Q: The target is thioredoxin: MSEIILTEDNFDNEVLQSDVPVLVDFWAPWCGPCRVQGPIIEELAKDMAGKPAKIGKLNVDEHNAISTKYDILSIPTLGIFKGGQMVEQFVGVQAKDKLQAALEKHA

The starting nanobody, numbered sequentially along its chain, is: EVQLVESGGGLVQAGGSLRLSCAASGSTLSKGTNRWYRQAPGKQRELVASITSSGRTNYVDSVKGRFTISRDNAENTLYLQMNSLKPEDTAVYYCWDLSANYLGQGYWGQGTQVTVSS

This is the structural model for those sequences.
Amino acid sequence: MSEIILTEDNFDNEVLQSDVPVLVDFWAPWCGPCRVQGPIIEELAKDMAGKPAKIGKLNVDEHNAISTKYDILSIPTLGIFKGGQMVEQFVGVQAKDKLQAALEKHA
Amino acid sequence: EVQLVESGGGLVQAGGSLRLSCAASGSTLSKGTNRWYRQAPGKQRELVASITSSGRTNYVDSVKGRFTISRDNAENTLYLQMNSLKPEDTAVYYCWDLSANYLGQGYWGQGTQVTVSS
């Protein structure tokens, strides 16, 4: 499974209406630590293939309505969404195993 | 060190206008995302408007059509033009910068008071 490219247009459908937990990577291309996080998210998406979870990323520089709605005050920020709400938030670069455990917790 | 200094607040009658400024040093505003927030007494801070590095803007519904966020990249200054002011707009207004110079960390200004009388 590859990560979903999230936008202002698809966020509600892909994330808020999802029946499974969704990990969202809030990032921007000018953000150095975000470039460290990106490959980790890519690898996690491969590891979660066929499992009840979704992985997506949202460019806060292009889709700022979403980042402002969830008051994202630094990047990278990893949010786990379930049931239409952000249920966990991690600020800064996060390890794959930690994010995987958090997704499984909310499955 | 990032410093954000707001100015242009004051007392104004309902229906009036004010232009807030936020002068930045230590961070290049055009390389990141910048926002105006406000906080009324006894209330939580709320977003007012945002502008991205590419110049895309977003506003909360309560200010759409009345407020305009803009940025002067040469002066490294963020603006909020506030028109048709209402008493409900009374708050301390804060400038905020998600700084590319500091790897995506957010920085706050000290705030400027806007008071709208009926």

All structures and binding effects here are computed predictions, not measurements.

What does p.Ala100Ser + p.Leu103Tyr do in the nanobody's CDR3?

A: Predicted binding is essentially unchanged, so the starting sequence remains the working design. Ser100 lies against target Trp30 as alanine did, while Tyr103 only grazes target Pro33, where leucine rested. Binder Tyr102 gains contact with target Gly32, but CDR2 loses its hold on target Asp61.

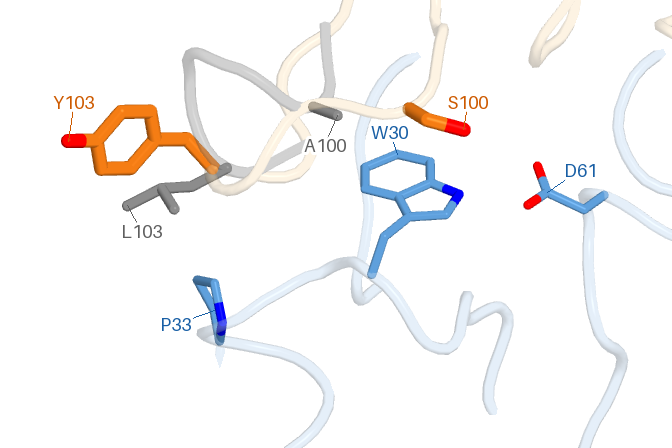
The p.Ala100Ser + p.Leu103Tyr substitutions near target Trp30, Pro33 and Asp61, with old side chains gray, new ones orange and target residues blue. Throughout, dashed lines are the polar contacts of just the one model drawn; only those that persist from model to model count as bonds in the text.

Q: What about p.Gly106Asp, also in CDR3?

A: It is predicted to bind more weakly and is dropped. Gly106 forms a backbone hydrogen bond with target Leu73, and the variant has no reliable pose. A charged side chain may fit poorly where the backbones meet.

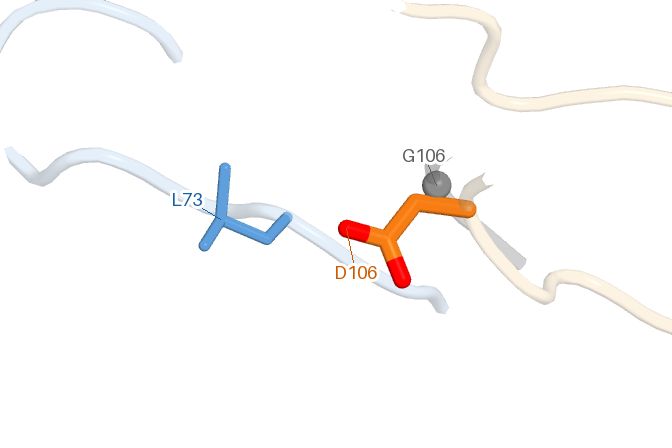
The p.Gly106Asp substitution beside target Leu73.

Q: And p.Ser53Thr + p.Leu103Phe?

A: Predicted binding stays about level, and neither is kept. In CDR2, Thr53 loses serine's hydrogen bond to target Asp61, while Phe103 merely brushes target Pro33 and Ile75. Neither original contact seems essential.

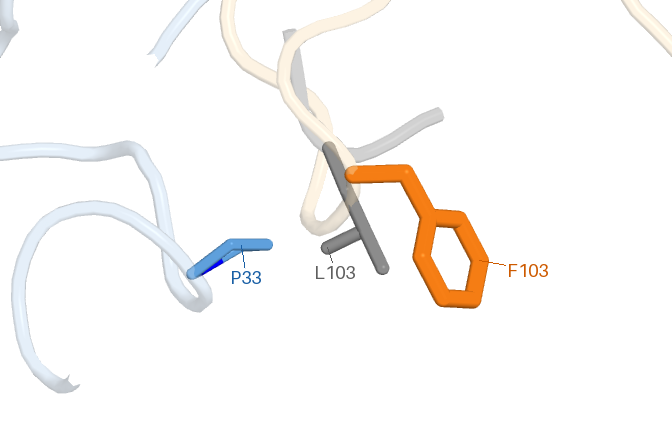
The p.Leu103Phe substitution beside target Pro33.

Q: How does p.Thr52Arg + p.Gln105Gly fare?

A: Predicted binding is greatly reduced, so both are discarded. Thr52 in CDR2 sits against target Asp61 and Asn64, whereas Gln105 in CDR3 hardly reaches the target. Arginine may crowd the site, or glycine may loosen the loop, but no dependable pose emerges to tell.

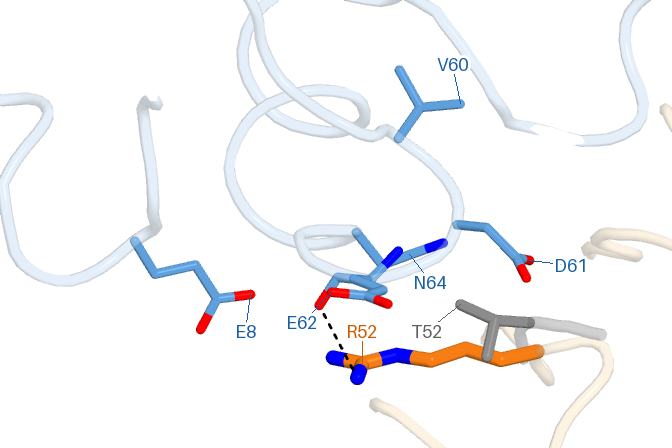
The p.Thr52Arg substitution among target Glu8, Asp61, Glu62 and Asn64.

Q: What happens with p.Asn58Glu + p.Leu103Trp?

A: This variant is predicted to bind more tightly and becomes the working design. Glu58 in CDR2 touches target Ala65 more lightly than asparagine did, and Trp103 only skims target Pro33. Binder Tyr102 gains a backbone hydrogen bond to target Gly32, and binder Thr33 switches its hydrogen bond from target Asp61 to Asn64 as CDR2 releases Asp61. The benefit may come from this rearrangement, but neither substitution can be credited alone.

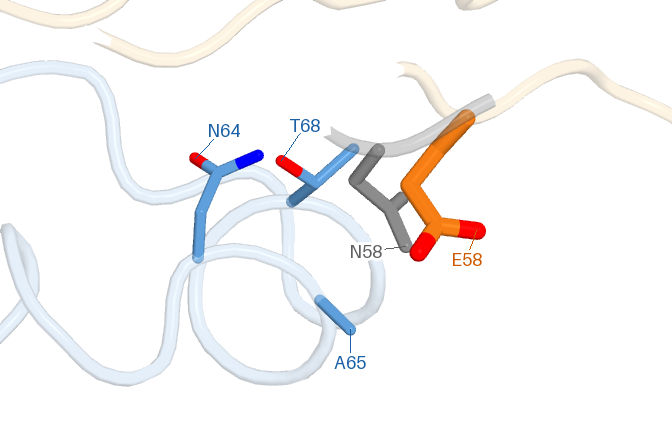
The p.Asn58Glu substitution near target Asn64, Ala65 and Thr68.

Q: What does p.Thr52Ala do?

A: Predicted binding is greatly improved, and the substitution joins the working design. Alanine rests against target Asn64 just as threonine did, so no new contact explains the gain. Possibly the smaller side chain lets CDR2 settle more comfortably against that helix.

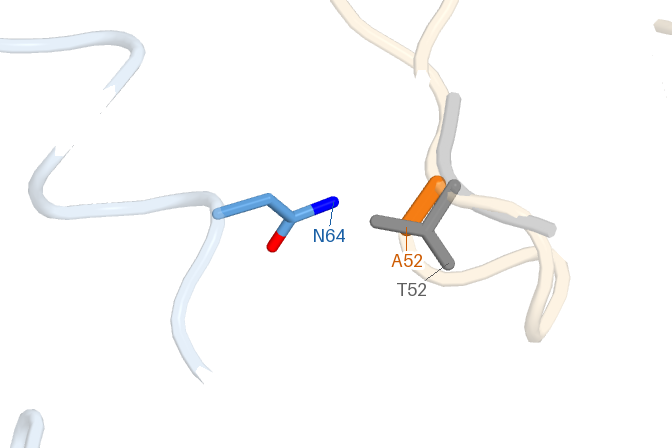
The p.Thr52Ala substitution beside target Asn64.

Q: And p.Trp103Tyr?

A: There is little change in predicted binding, so tryptophan stays. In the working design it now leans on target Pro33, while tyrosine makes only glancing contact with Pro33 and Ile75. This position appears tolerant of different rings.

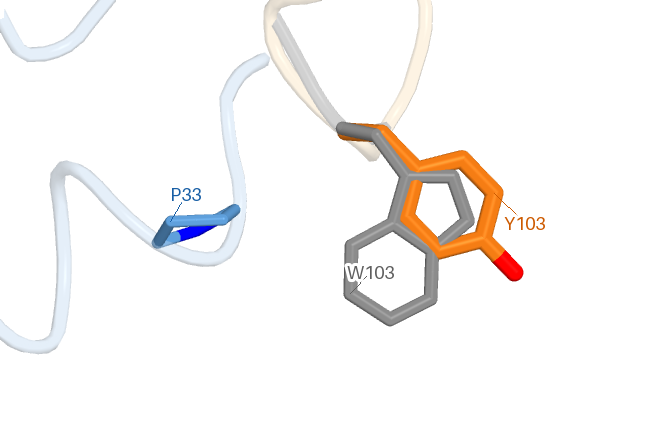
The p.Trp103Tyr substitution beside target Pro33.

Q: What comes of p.Thr33Ser + p.Arg56Lys?

A: The pair is predicted to bind more tightly, and both are carried forward. In CDR1, Thr33 by now only brushes the target, whereas Ser33 hydrogen-bonds to target Asn64. In CDR2, Lys56 preserves arginine's salt bridge with target Glu8. Binder Arg35 loses a hydrogen bond to target Thr68. The serine bond is a plausible source of the gain, though this step does not isolate it.

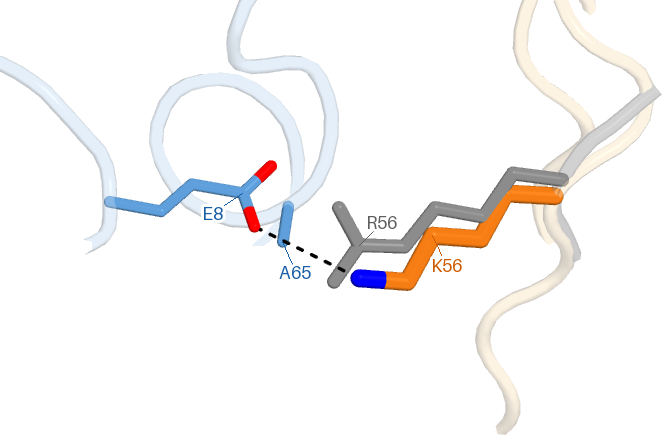
The p.Arg56Lys substitution near target Glu8 and Ala65.

Q: How about p.Arg35Pro + p.Ser99Asp?

A: Predicted binding falls sharply, and the pair is rejected. Arg35 in CDR1 lies along target Thr68 and hydrogen-bonds to the backbone of target Ile72, while Ser99 in CDR3 just grazes target Trp30. The variant cannot be placed with confidence. Proline could not make arginine's bond and may distort the strand, though aspartate may also contribute.

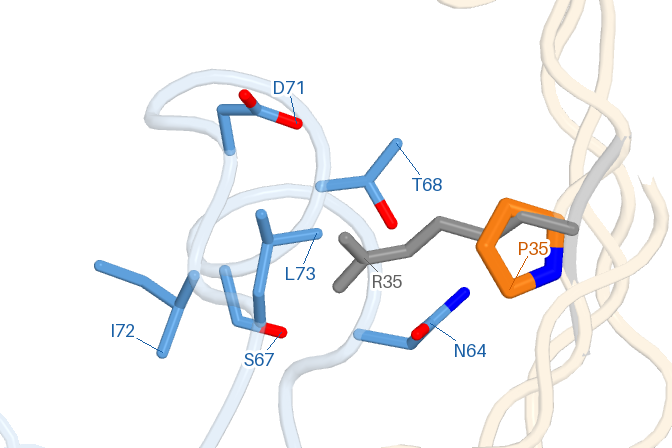
The p.Arg35Pro variant laid onto the earlier design's pose, near target Thr68, Asp71, Ile72 and Leu73.

Q: What does p.Ser50Phe + p.Trp103Phe give?

A: It is predicted to bind more weakly and is set aside. Ser50 in CDR2 hydrogen-bonds to target Asn64 and Thr68; Phe50 instead presses against target Asp61 and Asn64. Phe103 still meets target Pro33. The pose shifts, breaking the bonds from binder Arg35 to target Ile72 and from framework Tyr37 to target Asp71. Bulk at position 50 is the likelier cause, since Phe103 was tolerated earlier.

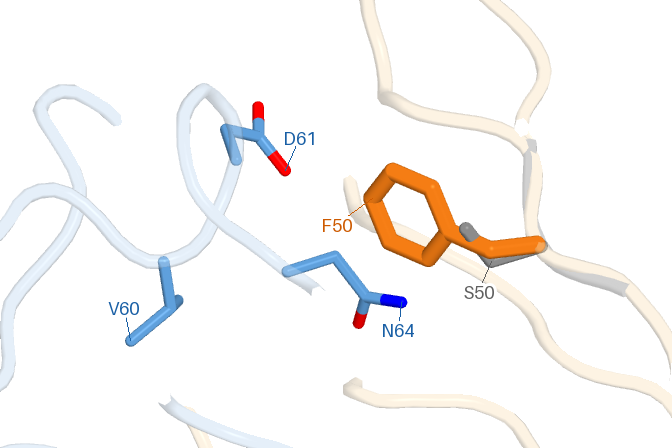
The p.Ser50Phe substitution near target Val60, Asp61 and Asn64, with the old binder laid onto the new pose.

Q: And p.Ser50Thr + p.Ala52Leu?

A: Predicted binding is much reduced, so neither is retained. Thr50 keeps a hydroxyl yet loses serine's hydrogen bonds to target Asn64 and Thr68. Leu52 still touches Asn64, but binder Lys56 loses its salt bridge with target Glu8. The added bulk may push CDR2 away from the target.

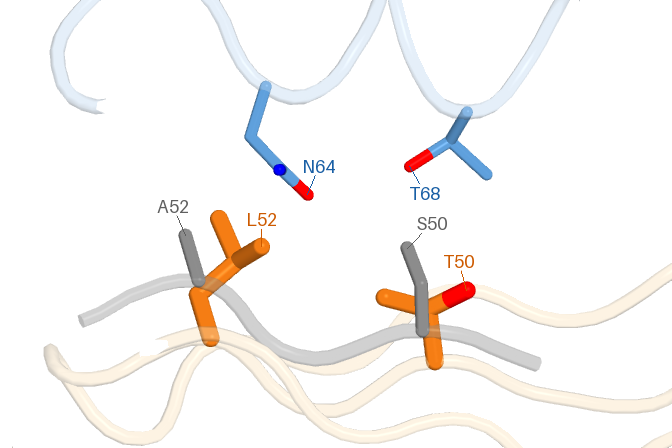
The p.Ser50Thr + p.Ala52Leu substitutions near target Asn64 and Thr68.

Q: What is the effect of p.Tyr102Pro in CDR3?

A: Predicted binding is about the same, and tyrosine stays. Proline gives up the close fit against target Gly32 and Pro33 but keeps the backbone hydrogen bond to Gly32, suggesting that the aromatic ring is dispensable.

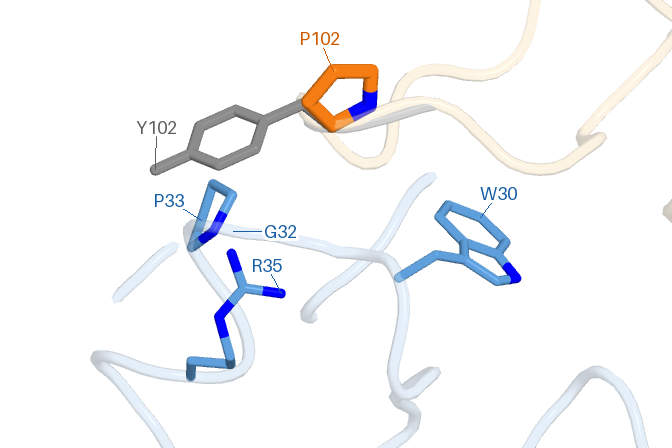
The p.Tyr102Pro substitution near target Trp30, Gly32 and Pro33.

Q: What about p.Gly32Ser + p.Ala100Leu?

A: The variant is predicted to bind more weakly and is dropped. Binder Gly32 in CDR1 skims target Asp61, whereas serine makes no lasting contact. Leu100 lies against target Trp30, as alanine does. These small contact differences do not explain the loss.

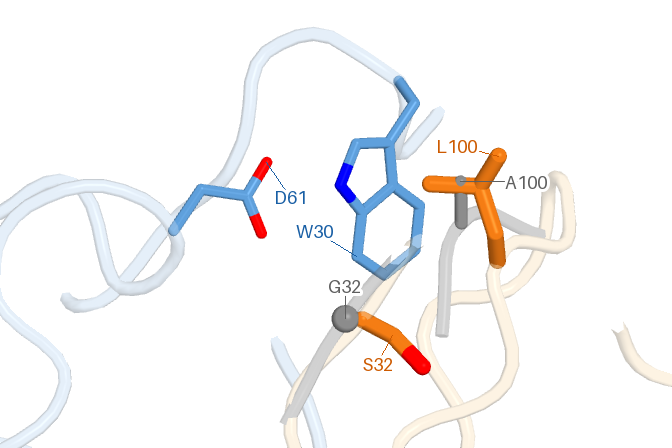
The p.Gly32Ser + p.Ala100Leu substitutions near target Trp30 and Asp61.

Q: How does p.Ser50His + p.Tyr102Leu turn out?

A: Predicted binding drops steeply, and both are discarded. His50 bonds to target Asn64 and the Asp61 backbone but abandons Thr68, and binder Arg35 loses its hold on target Thr68 and Ile72. Leu102 loses tyrosine's contacts, including the backbone bond to target Gly32. New hydrogen bonds form elsewhere but apparently cannot compensate.

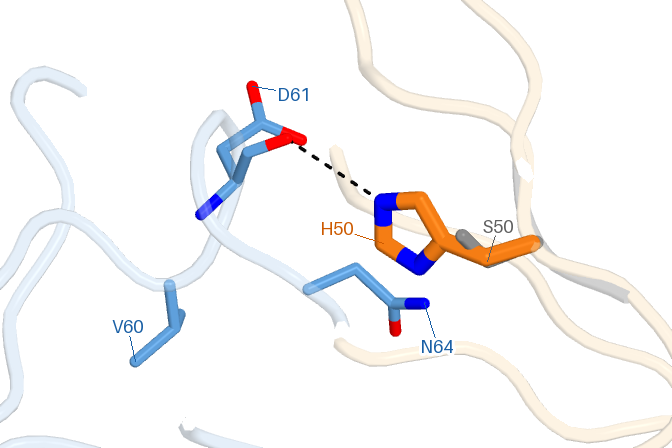
The p.Ser50His substitution near target Val60, Asp61 and Asn64, with the old binder laid onto the new pose.

Q: And p.Trp103Pro + p.Gly104Trp in CDR3?

A: It is predicted to bind far more weakly, so the working design stands. Pro103 nestles against target Cys31, Pro33 and Ile75, and Trp104 meets Pro33 while keeping glycine's backbone bond to Ile75. However, binder Ser33 loses target Asn64, and binder Ser50 loses target Thr68. Extra contact in CDR3 seems to come at the expense of the grip on the helix.

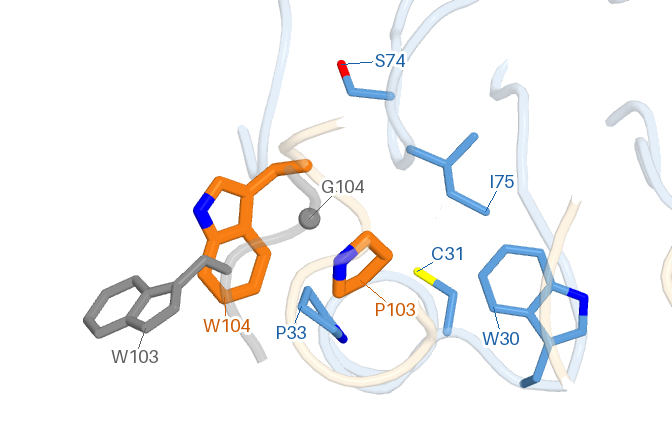
The p.Trp103Pro + p.Gly104Trp substitutions near target Cys31, Pro33 and Ile75, with the old binder laid onto the new pose.

Q: What does p.Ser33Leu + p.Gly104Val do?

A: Predicted binding is greatly reduced, and neither is kept. Leu33 trades serine's bond to target Asn64 for contact with target Trp30. Val104 retains the backbone bond to target Ile75 and adds contact with target Cys31 and Ile75. Binder Ser50 again loses target Thr68, and binder Ala52 leaves Asn64. Either larger side chain could be tilting the nanobody.

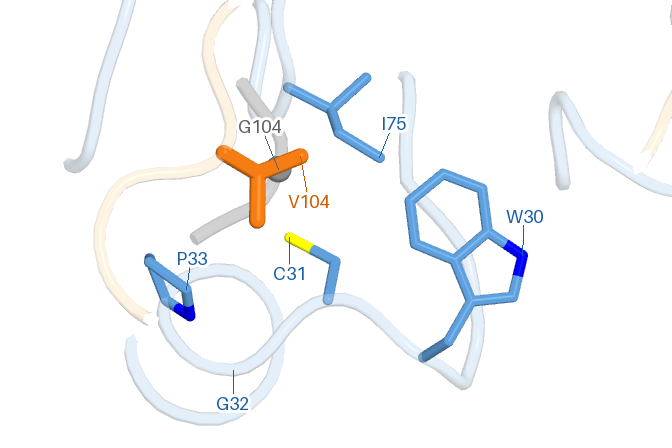
The p.Gly104Val substitution near target Cys31, Pro33 and Ile75.

Q: How about p.Arg35Lys?

A: The variant is predicted to bind much more weakly, so arginine stays. Lysine keeps the charge and hydrogen-bonds to target Thr68, but the bond to the target Ile72 backbone disappears, as does binder Ser50's contact with Thr68. Arginine's longer reach and flat guanidinium group probably matter beyond charge alone.

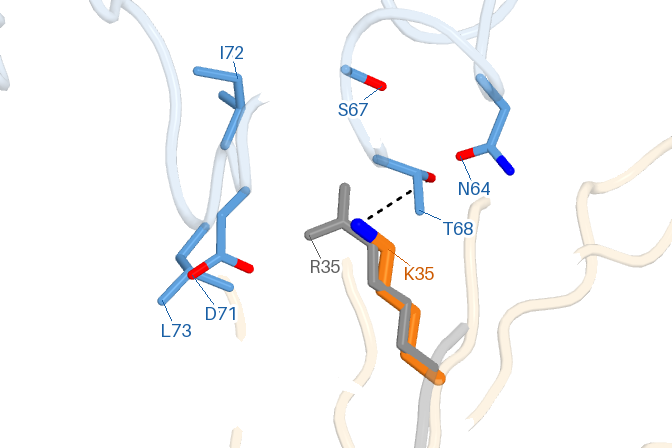
The p.Arg35Lys substitution near target Thr68, Asp71 and Ile72.

Q: And p.Ser33Asn + p.Ser50Asn?

A: Predicted binding is reduced, and the pair is not adopted. Asn33 bonds to the backbone of target Val60, and Asn50 holds target Thr68, but neither keeps serine's bond to target Asn64. Being polar seems insufficient; side-chain length probably matters too.

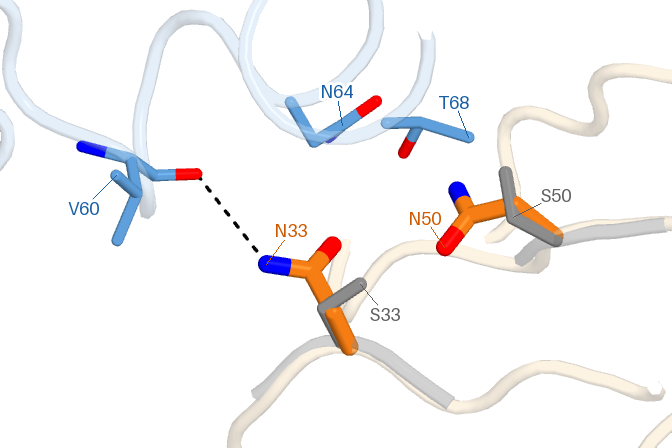
The p.Ser33Asn + p.Ser50Asn substitutions near target Val60, Asn64 and Thr68.

Q: Which design comes out best overall?

A: The one carrying p.Thr33Ser + p.Thr52Ala + p.Arg56Lys + p.Asn58Glu + p.Leu103Trp. It has a confidently modelled interface and is predicted to bind much more tightly than the starting nanobody.

Its sequence is: EVQLVESGGGLVQAGGSLRLSCAASGSTLSKGSNRWYRQAPGKQRELVASIASSGKTEYVDSVKGRFTISRDNAENTLYLQMNSLKPEDTAVYYCWDLSANYWGQGYWGQGTQVTVSS

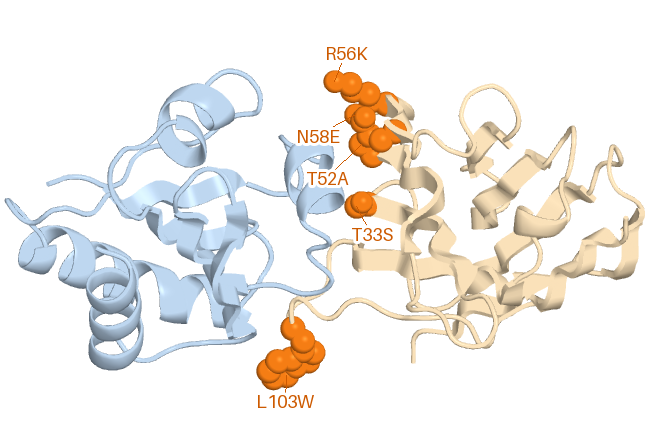
The whole final complex, with the target pale blue, the binder pale orange and the side chains that differ from the start as orange spheres.

Q: What does this target want from a binder?

A: The predictions favor small side chains against the target helix bearing Asn64 and Thr68: hydrogen-bonding serines at binder positions 33 and 50, and alanine at 52. They favor arginine at 35, reaching the backbone of target Ile72. A positive residue at binder position 56 pairs with target Glu8, and framework Tyr37 bonds to target Asp71.

In CDR3, they favor glycines at 104 and 106, whose backbones pair with target Ile75 and Leu73. Hydrophobic contacts surround them, though their importance is largely untested: binder Trp96 and Trp108 meet target Leu73, and binder Leu98 and Ala100 meet target Trp30. Position 103 accepts several rings, and 102 tolerates proline with its backbone bond intact.

The predictions argue against replacing Arg35, even with lysine, or putting aspartate at 106. They also disfavor bulk at 33, 50, 52 or 104, although that evidence comes mostly from paired substitutions. Added contacts do not improve predicted binding when the hold on target Asn64, Thr68 or Ile72 is lost in exchange.